Shaping a minibinder against a Dyadobacter DUF695 protein

The target is a DUF695 domain-containing protein from Dyadobacter, and the binder is a 79-residue miniprotein. Every structure and binding outcome here is a computed prediction, not a measurement.

Target sequence: MQQYEAYPFVLNEGKTHYHFQSIGKRGVFEKAIEFSPLNDNVYNLALLDFNPETGEYSDDTITDNGDMREVLATVLKIALHFLAQNPYQTVFIQGNSDSRTRLYQIALGKLFPDVQVFLLIKGYRNGQWSDFEPNGSFESFLIGRKLLD

Starting binder: MDFFMDFEELVPKAIEALRSNDPDKLETLLLRLIIFFLDNPPSPEEKEKLRKLYEFADNSPDSHIREIAKEYLKVLEER

Folding the sequences together gives this model.
């Protein structure tokens, strides 16, 4: 099993934002992971980039820093940390493009053998949610903890 | 924030959860152990401590705890 190559990250005092830096060929970019409620039990995970021209974070930026494997590993490790602290919540993940969503599929597939005992992972395809398949092709993902009783 | 908790803190807390028969707390701590080792697989010494932890859990009178211990031990042995 290949090792995970995640960046170090920091959780803010609000417990809904994590911050890390992408360090690569184009320099240092400030990134954040924001968990925001979609309904009572489901949180959207958004990968955000700080835009120094506007002073705002956005989720539609492509930085191309040559480190997407490390960025996605960091996102997934953050998602696991969130779920460890929020056992009754579910995380929704969708890439900002088909390419990023496919990269999430690949990254989740690598993670799956290590976490399937503790996590329930669903994939969305053709209007239906089904159990995650490591070699599947899904449009978005739901990740939650397997709660016993 | 507990995501900075290291291996030496997690194992004693997992033992405490076993002694108190708290399967939810135990399962959370086992997940944190998996997260801790995602970047750096356990050393032989760390694997032995994890094995002993799961042997204690496998002797629990609680069937949920025994099932969790068996599944996590499989993950450890495959790595």

The starting binder lays helix 2 across the target. Binder Leu31, Arg32, Ile34 and Ile35 cover a patch formed by target Lys77, Leu80, His81, Ala84, Phe118 and Arg145, and binder Thr28 hydrogen-bonds to that arginine. In the following loop, Leu38 meets target Tyr4 and Leu111, while Asp39 forms a salt bridge with target Lys77. The binder's N-terminus rests on target Phe9, Val10 and Leu11, and its helix 4 reaches target Val117, Phe118 and Asp149.

1. L31F gives a large predicted gain. Leucine at this helix 2 position touches target Ala84 and Arg145; phenylalanine keeps both and also reaches Leu80, Leu83, Phe118 and Leu119. The broad aromatic ring probably fills a hydrophobic hollow that leucine leaves partly empty, shielding more nonpolar surface from water. This design becomes the running best.

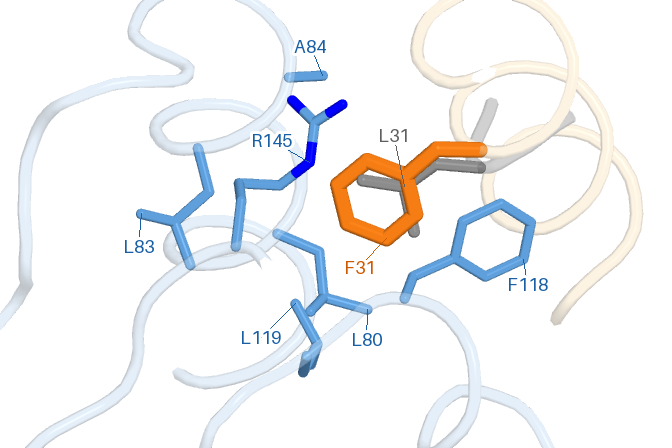
L31F among target Leu80, Leu83, Ala84, Phe118, Leu119 and Arg145, with the old side chain gray, the new one orange and target residues blue. Here and below, any dashes link polar atoms that lie close in one sampled model; the text goes by what most predictions agree on, which may be fewer bonds.

2. F3I/F4W/E67R brings a predicted gain and is carried forward. In the binder's N-terminal loop, residue 3 trades target Lys15 and Gln85 for Leu11, while Trp4 adds target Tyr18, Gln85 and a hydrogen bond to His81. On helix 4, residue 67 leaves target Val117 and bonds to the backbone of Asp149, the acidic chain end where a positive side chain should be welcome. The whole pose also shifts, and no single edit can take the credit.

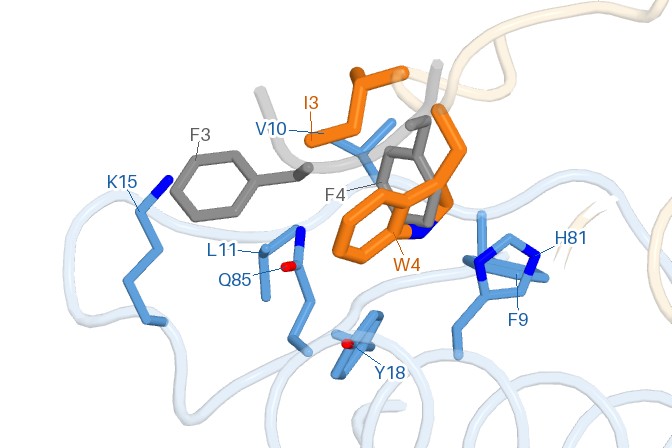
F3I/F4W with target Phe9, Leu11, Lys15, Tyr18, His81 and Gln85.

3. With Y54R/H64R comes a predicted gain, and both edits join the running best. On helix 4, His64 touches target Asp149 and bonds to the Leu148 backbone, whereas Arg64 forms a salt bridge with Asp149. Binder residue 54, on helix 3, has no lasting target contact in either form. Charge pairing is a plausible explanation, though the round does not separate the edits.

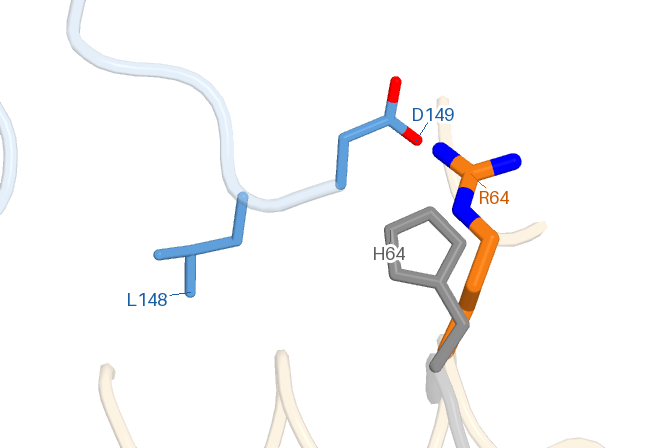
H64R beside target Leu148 and Asp149.

4. D39G/Y72M produces a large predicted loss. Glycine removes the binder loop's salt bridge to target Lys77, and on helix 4, methionine keeps tyrosine's contact with target Leu148 but lets go of Phe118. The missing charge pair, a floppier loop or the lost aromatic contact could each contribute. Neither edit is kept.

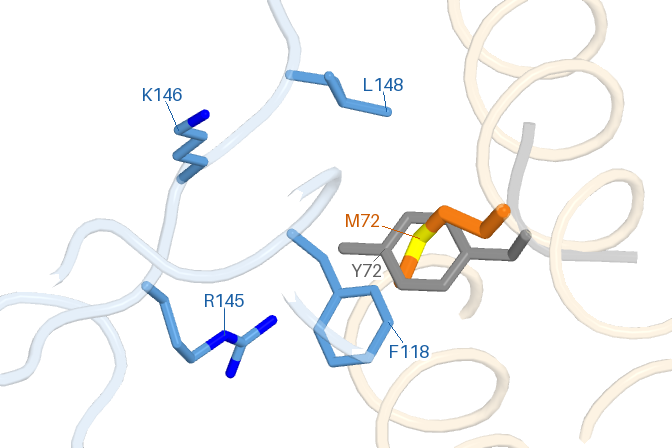
Y72M with target Phe118, Arg145, Lys146 and Leu148.

5. D39N alone leads to a predicted loss and is dropped. Asparagine is about the size of aspartate but neutral: the salt bridge to target Lys77 disappears, leaving only a brush with target Tyr4. Because the shape changes so little, this round suggests that the negative charge itself is useful here.

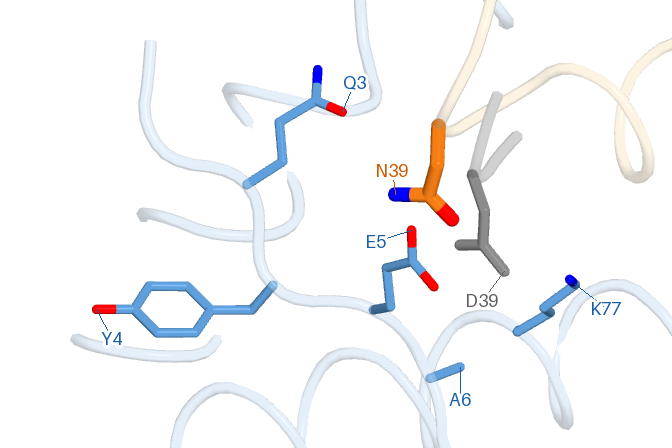
D39N near target Gln3, Tyr4 and Lys77.

6. L38Y/E77L yields a predicted gain, and the running best takes both edits. In the loop after helix 2, Leu38 lies against target Tyr4 and Leu111; tyrosine instead settles against target Lys77 and Leu80 and hydrogen-bonds to the Ala73 backbone. A ring can suit both leucine and the long nonpolar stem of lysine. Binder residue 77 stays off the interface, although Glu71 and Val75 on the same helix gain contacts with target Val117 and Asp114, respectively. Either edit may contribute.

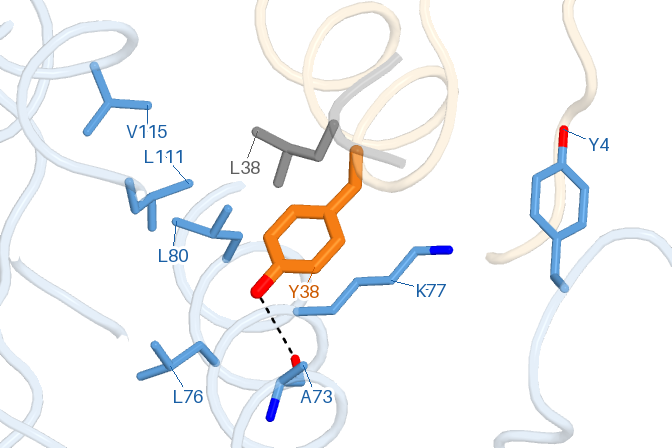
L38Y among target Tyr4, Ala73, Lys77, Leu80 and Leu111.

7. For T28R/F31Q/Y72Q the result is a large predicted loss. The variant cannot be placed reliably on the target, so its contacts are unknown. The edits replace the threonine bonded to target Arg145 and the binder rings that touch target Phe118. Polar glutamines probably suit this hydrophobic patch poorly, but the damage cannot be divided among the edits, and all are discarded.

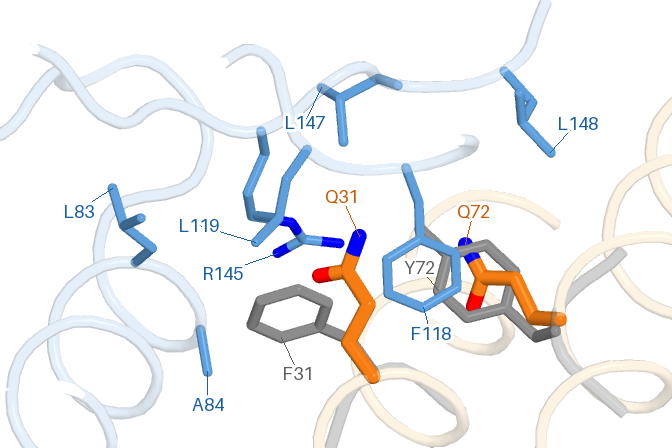
F31Q/Y72Q laid onto the earlier design's pose, with target Leu83, Ala84, Phe118, Leu119, Arg145 and Leu148.

8. Y38S causes a large predicted loss. Serine retains a hydroxyl but loses tyrosine's bond to target Ala73 and its contact with Leu80, merely grazing target Lys77, Leu111 and Asp114. Binder Phe31 also slips away from target Leu83. A small polar side chain seems unable to fill this site, and Tyr38 stays.

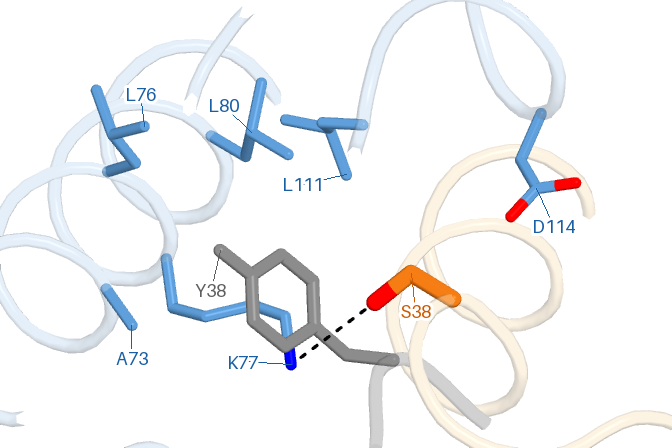
Y38S with target Ala73, Lys77, Leu80, Leu111 and Asp114.

9. D6S/E27R/I35V ends in a large predicted loss and is set aside. On helix 2, Arg27 exchanges glutamate's bond to the target Leu148 backbone for a salt bridge with Asp149, and the shorter Val35 trades target Lys77 for His81. Binder loop residue 6 remains out of steady contact. Meanwhile, binder Arg67, Ile68 and Glu71 all lose target Leu148, so the new salt bridge apparently fails to repay what is disturbed.

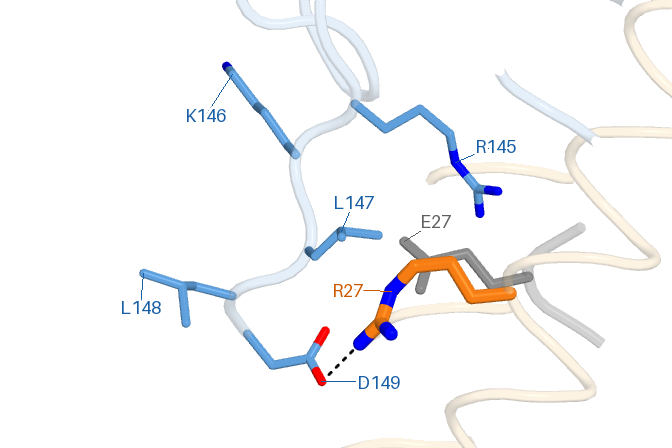
E27R alongside target Arg145 through Asp149.

10. R67Y results in a large predicted loss, so arginine is retained. Arg67 rests against target Leu148 and pairs with Asp149, while tyrosine only skims target Val117 and Leu148. The effect extends to helix 2, where Glu27 and Thr28 lose their hydrogen bonds to target Leu148 and Arg145. A long, positive side chain here likely helps hold the target's tail against both helices.

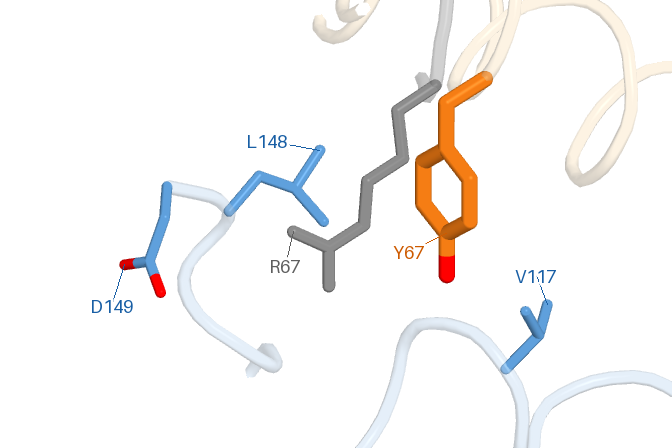
R67Y beside target Val117, Leu148 and Asp149.

11. E27I/I35W/F36L shows a large predicted loss, and none of these helix 2 edits is kept. Trp35 adds target Phe9, His81 and a bond to the Lys77 backbone, but nonpolar Ile27 gives up the bond to the target Leu148 backbone. Binder residue 36 makes no steady contact, and helix 4 loses contacts with target Leu148 and Asp149. Extra contact at one position need not improve the whole interface.

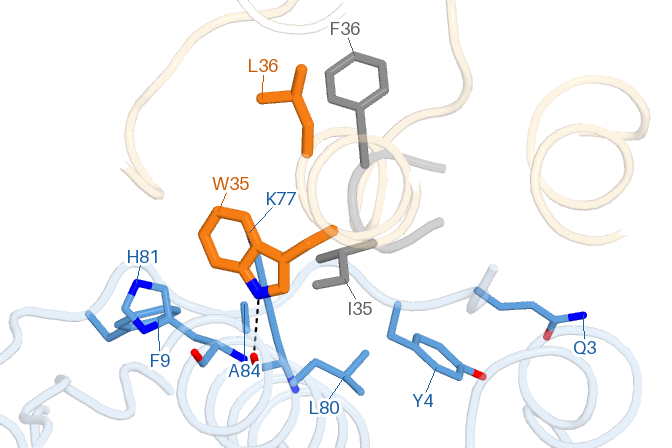
I35W/F36L with target Phe9, Lys77, Leu80 and His81.

12. From I3H/V75H comes a large predicted loss, leaving the running best unchanged. Binder Ile3 by now nestles among target Phe9, Tyr18 and His81, whereas histidine hardly reaches His81. On helix 4, His75 keeps valine's contacts with target Asp114 and Phe118 and adds a bond to the Asp114 backbone. Lost hydrophobic contact at binder position 3 is a reasonable suspect, though His75 could carry its own cost.

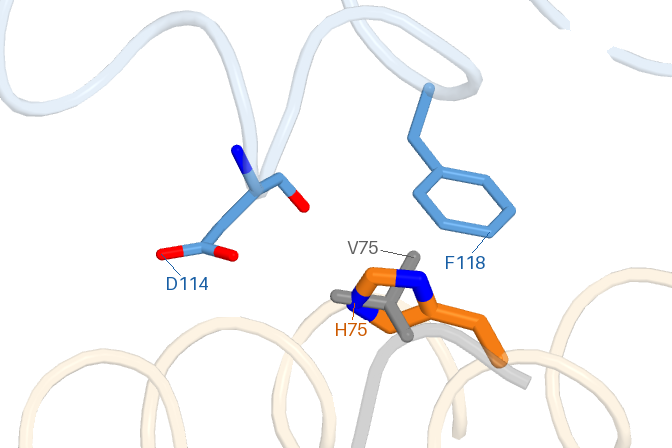
V75H next to target Asp114 and Phe118.

13. F36K leaves predicted binding essentially unchanged and is not adopted. Neither phenylalanine nor lysine at this helix 2 position engages the target steadily, which probably explains why so drastic a change in chemistry is tolerated.

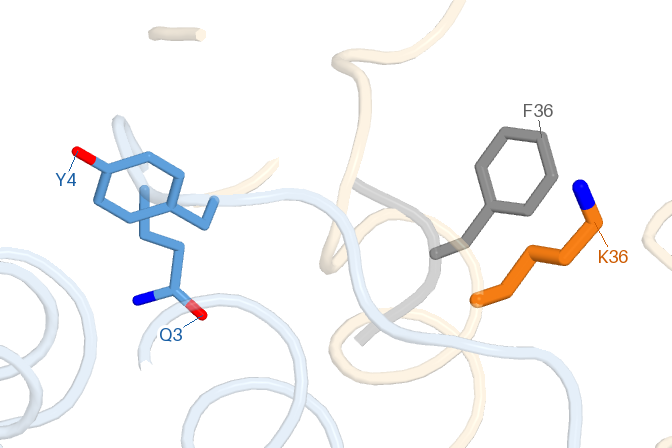
F36K with target Gln3 and Tyr4.

14. R32F/F36M is neutral in the prediction, and the running best stands. On helix 2, Phe32 touches target Ala84 just as arginine does, and Met36 finds no regular partner. The new ring reaches no additional target residue, so the added hydrophobicity seems to have little to act on.

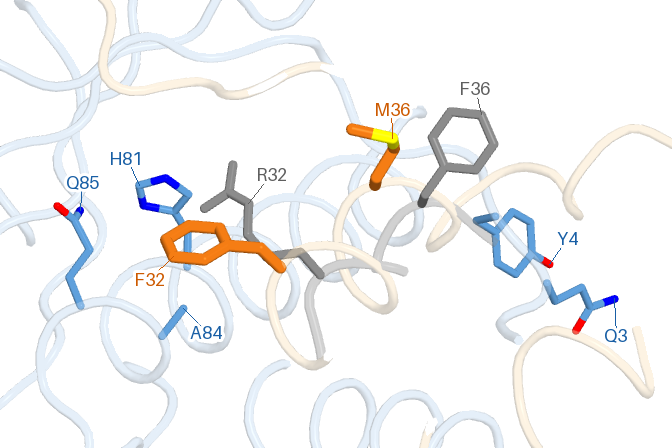
R32F/F36M with target Tyr4, His81, Ala84 and Gln85.

15. Y38F makes no appreciable predicted difference, so tyrosine remains. Phenylalanine loses the hydrogen bond to target Ala73 but still touches that residue, keeps Lys77 and Leu80, and adds target Met1, Gln2, Leu76 and Leu111. Read beside Y38S, this suggests that the ring matters more than the hydroxyl.

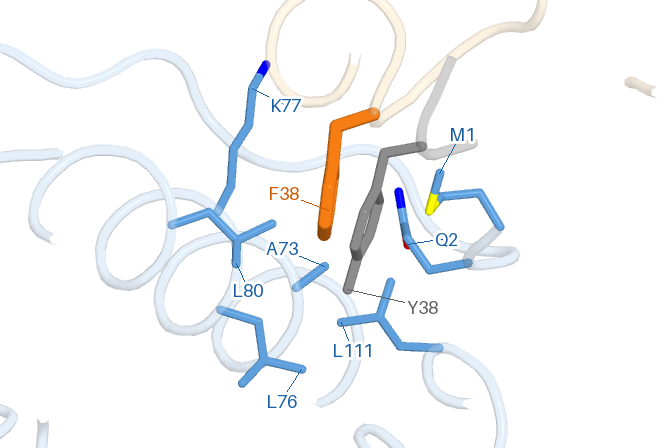
Y38F among target Met1, Gln2, Ala73, Leu76, Lys77, Leu80 and Leu111.

16. E27Q/Y38L incurs a large predicted loss and is not kept. Binder Gln27 preserves the contacts with target Leu147 and Leu148 and adds a bond to the Lys146 backbone. Binder Leu38 touches only target Leu111, giving up Ala73, Lys77 and Leu80, and helix 4 also sheds contacts. This fits a preference for a ring at position 38, though removing the charge of Glu27 may matter too.

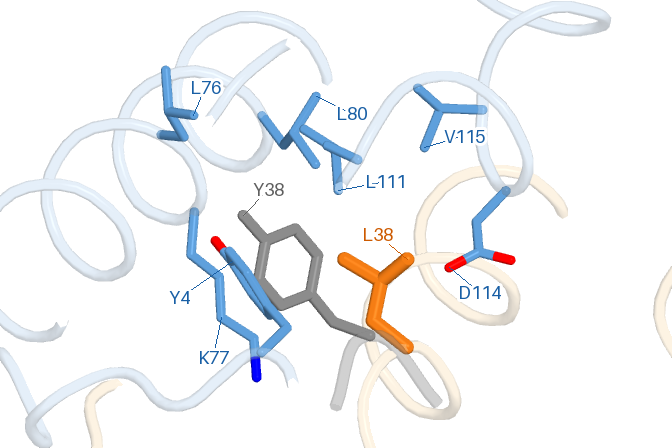
Y38L with target Leu76, Lys77, Leu80 and Leu111.

The overall best is the design from round 6, carrying F3I/F4W/L31F/L38Y/Y54R/H64R/E67R/E77L. It shows a large predicted gain over the start, and its interface is modelled with confidence.

Final binder: MDIWMDFEELVPKAIEALRSNDPDKLETLLFRLIIFFYDNPPSPEEKEKLRKLREFADNSPDSRIRRIAKEYLKVLLER

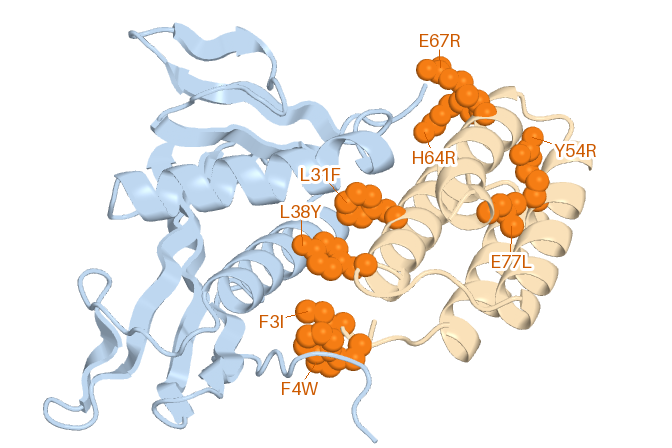
The final complex, with the target pale blue, the binder pale orange and side chains that differ from the start as orange spheres.

The predictions favor a binder with a hydrophobic center and charge pairs at its edges. The clearest preferences are phenylalanine at binder position 31, in the hollow around target Leu80, Leu83 and Phe118; tyrosine or phenylalanine at 38, against target Lys77 and Leu80; aspartate at 39, paired with target Lys77; and arginine at 67, paired with target Asp149.

Combined edits give weaker support to binder Ile3 and Trp4 near target His81, Ile35 against target Leu80, Tyr72 and Val75 on target Phe118, and Glu27, Thr28 and Arg64 bonding along the target's C-terminal stretch. Binder positions 32 and 36 tolerate the replacements tried. For predicted binding, avoid small or polar substitutes for the central rings, neutralizing positions 39 or 67, and adding a local contact at the expense of the hold on target Leu148 and Asp149.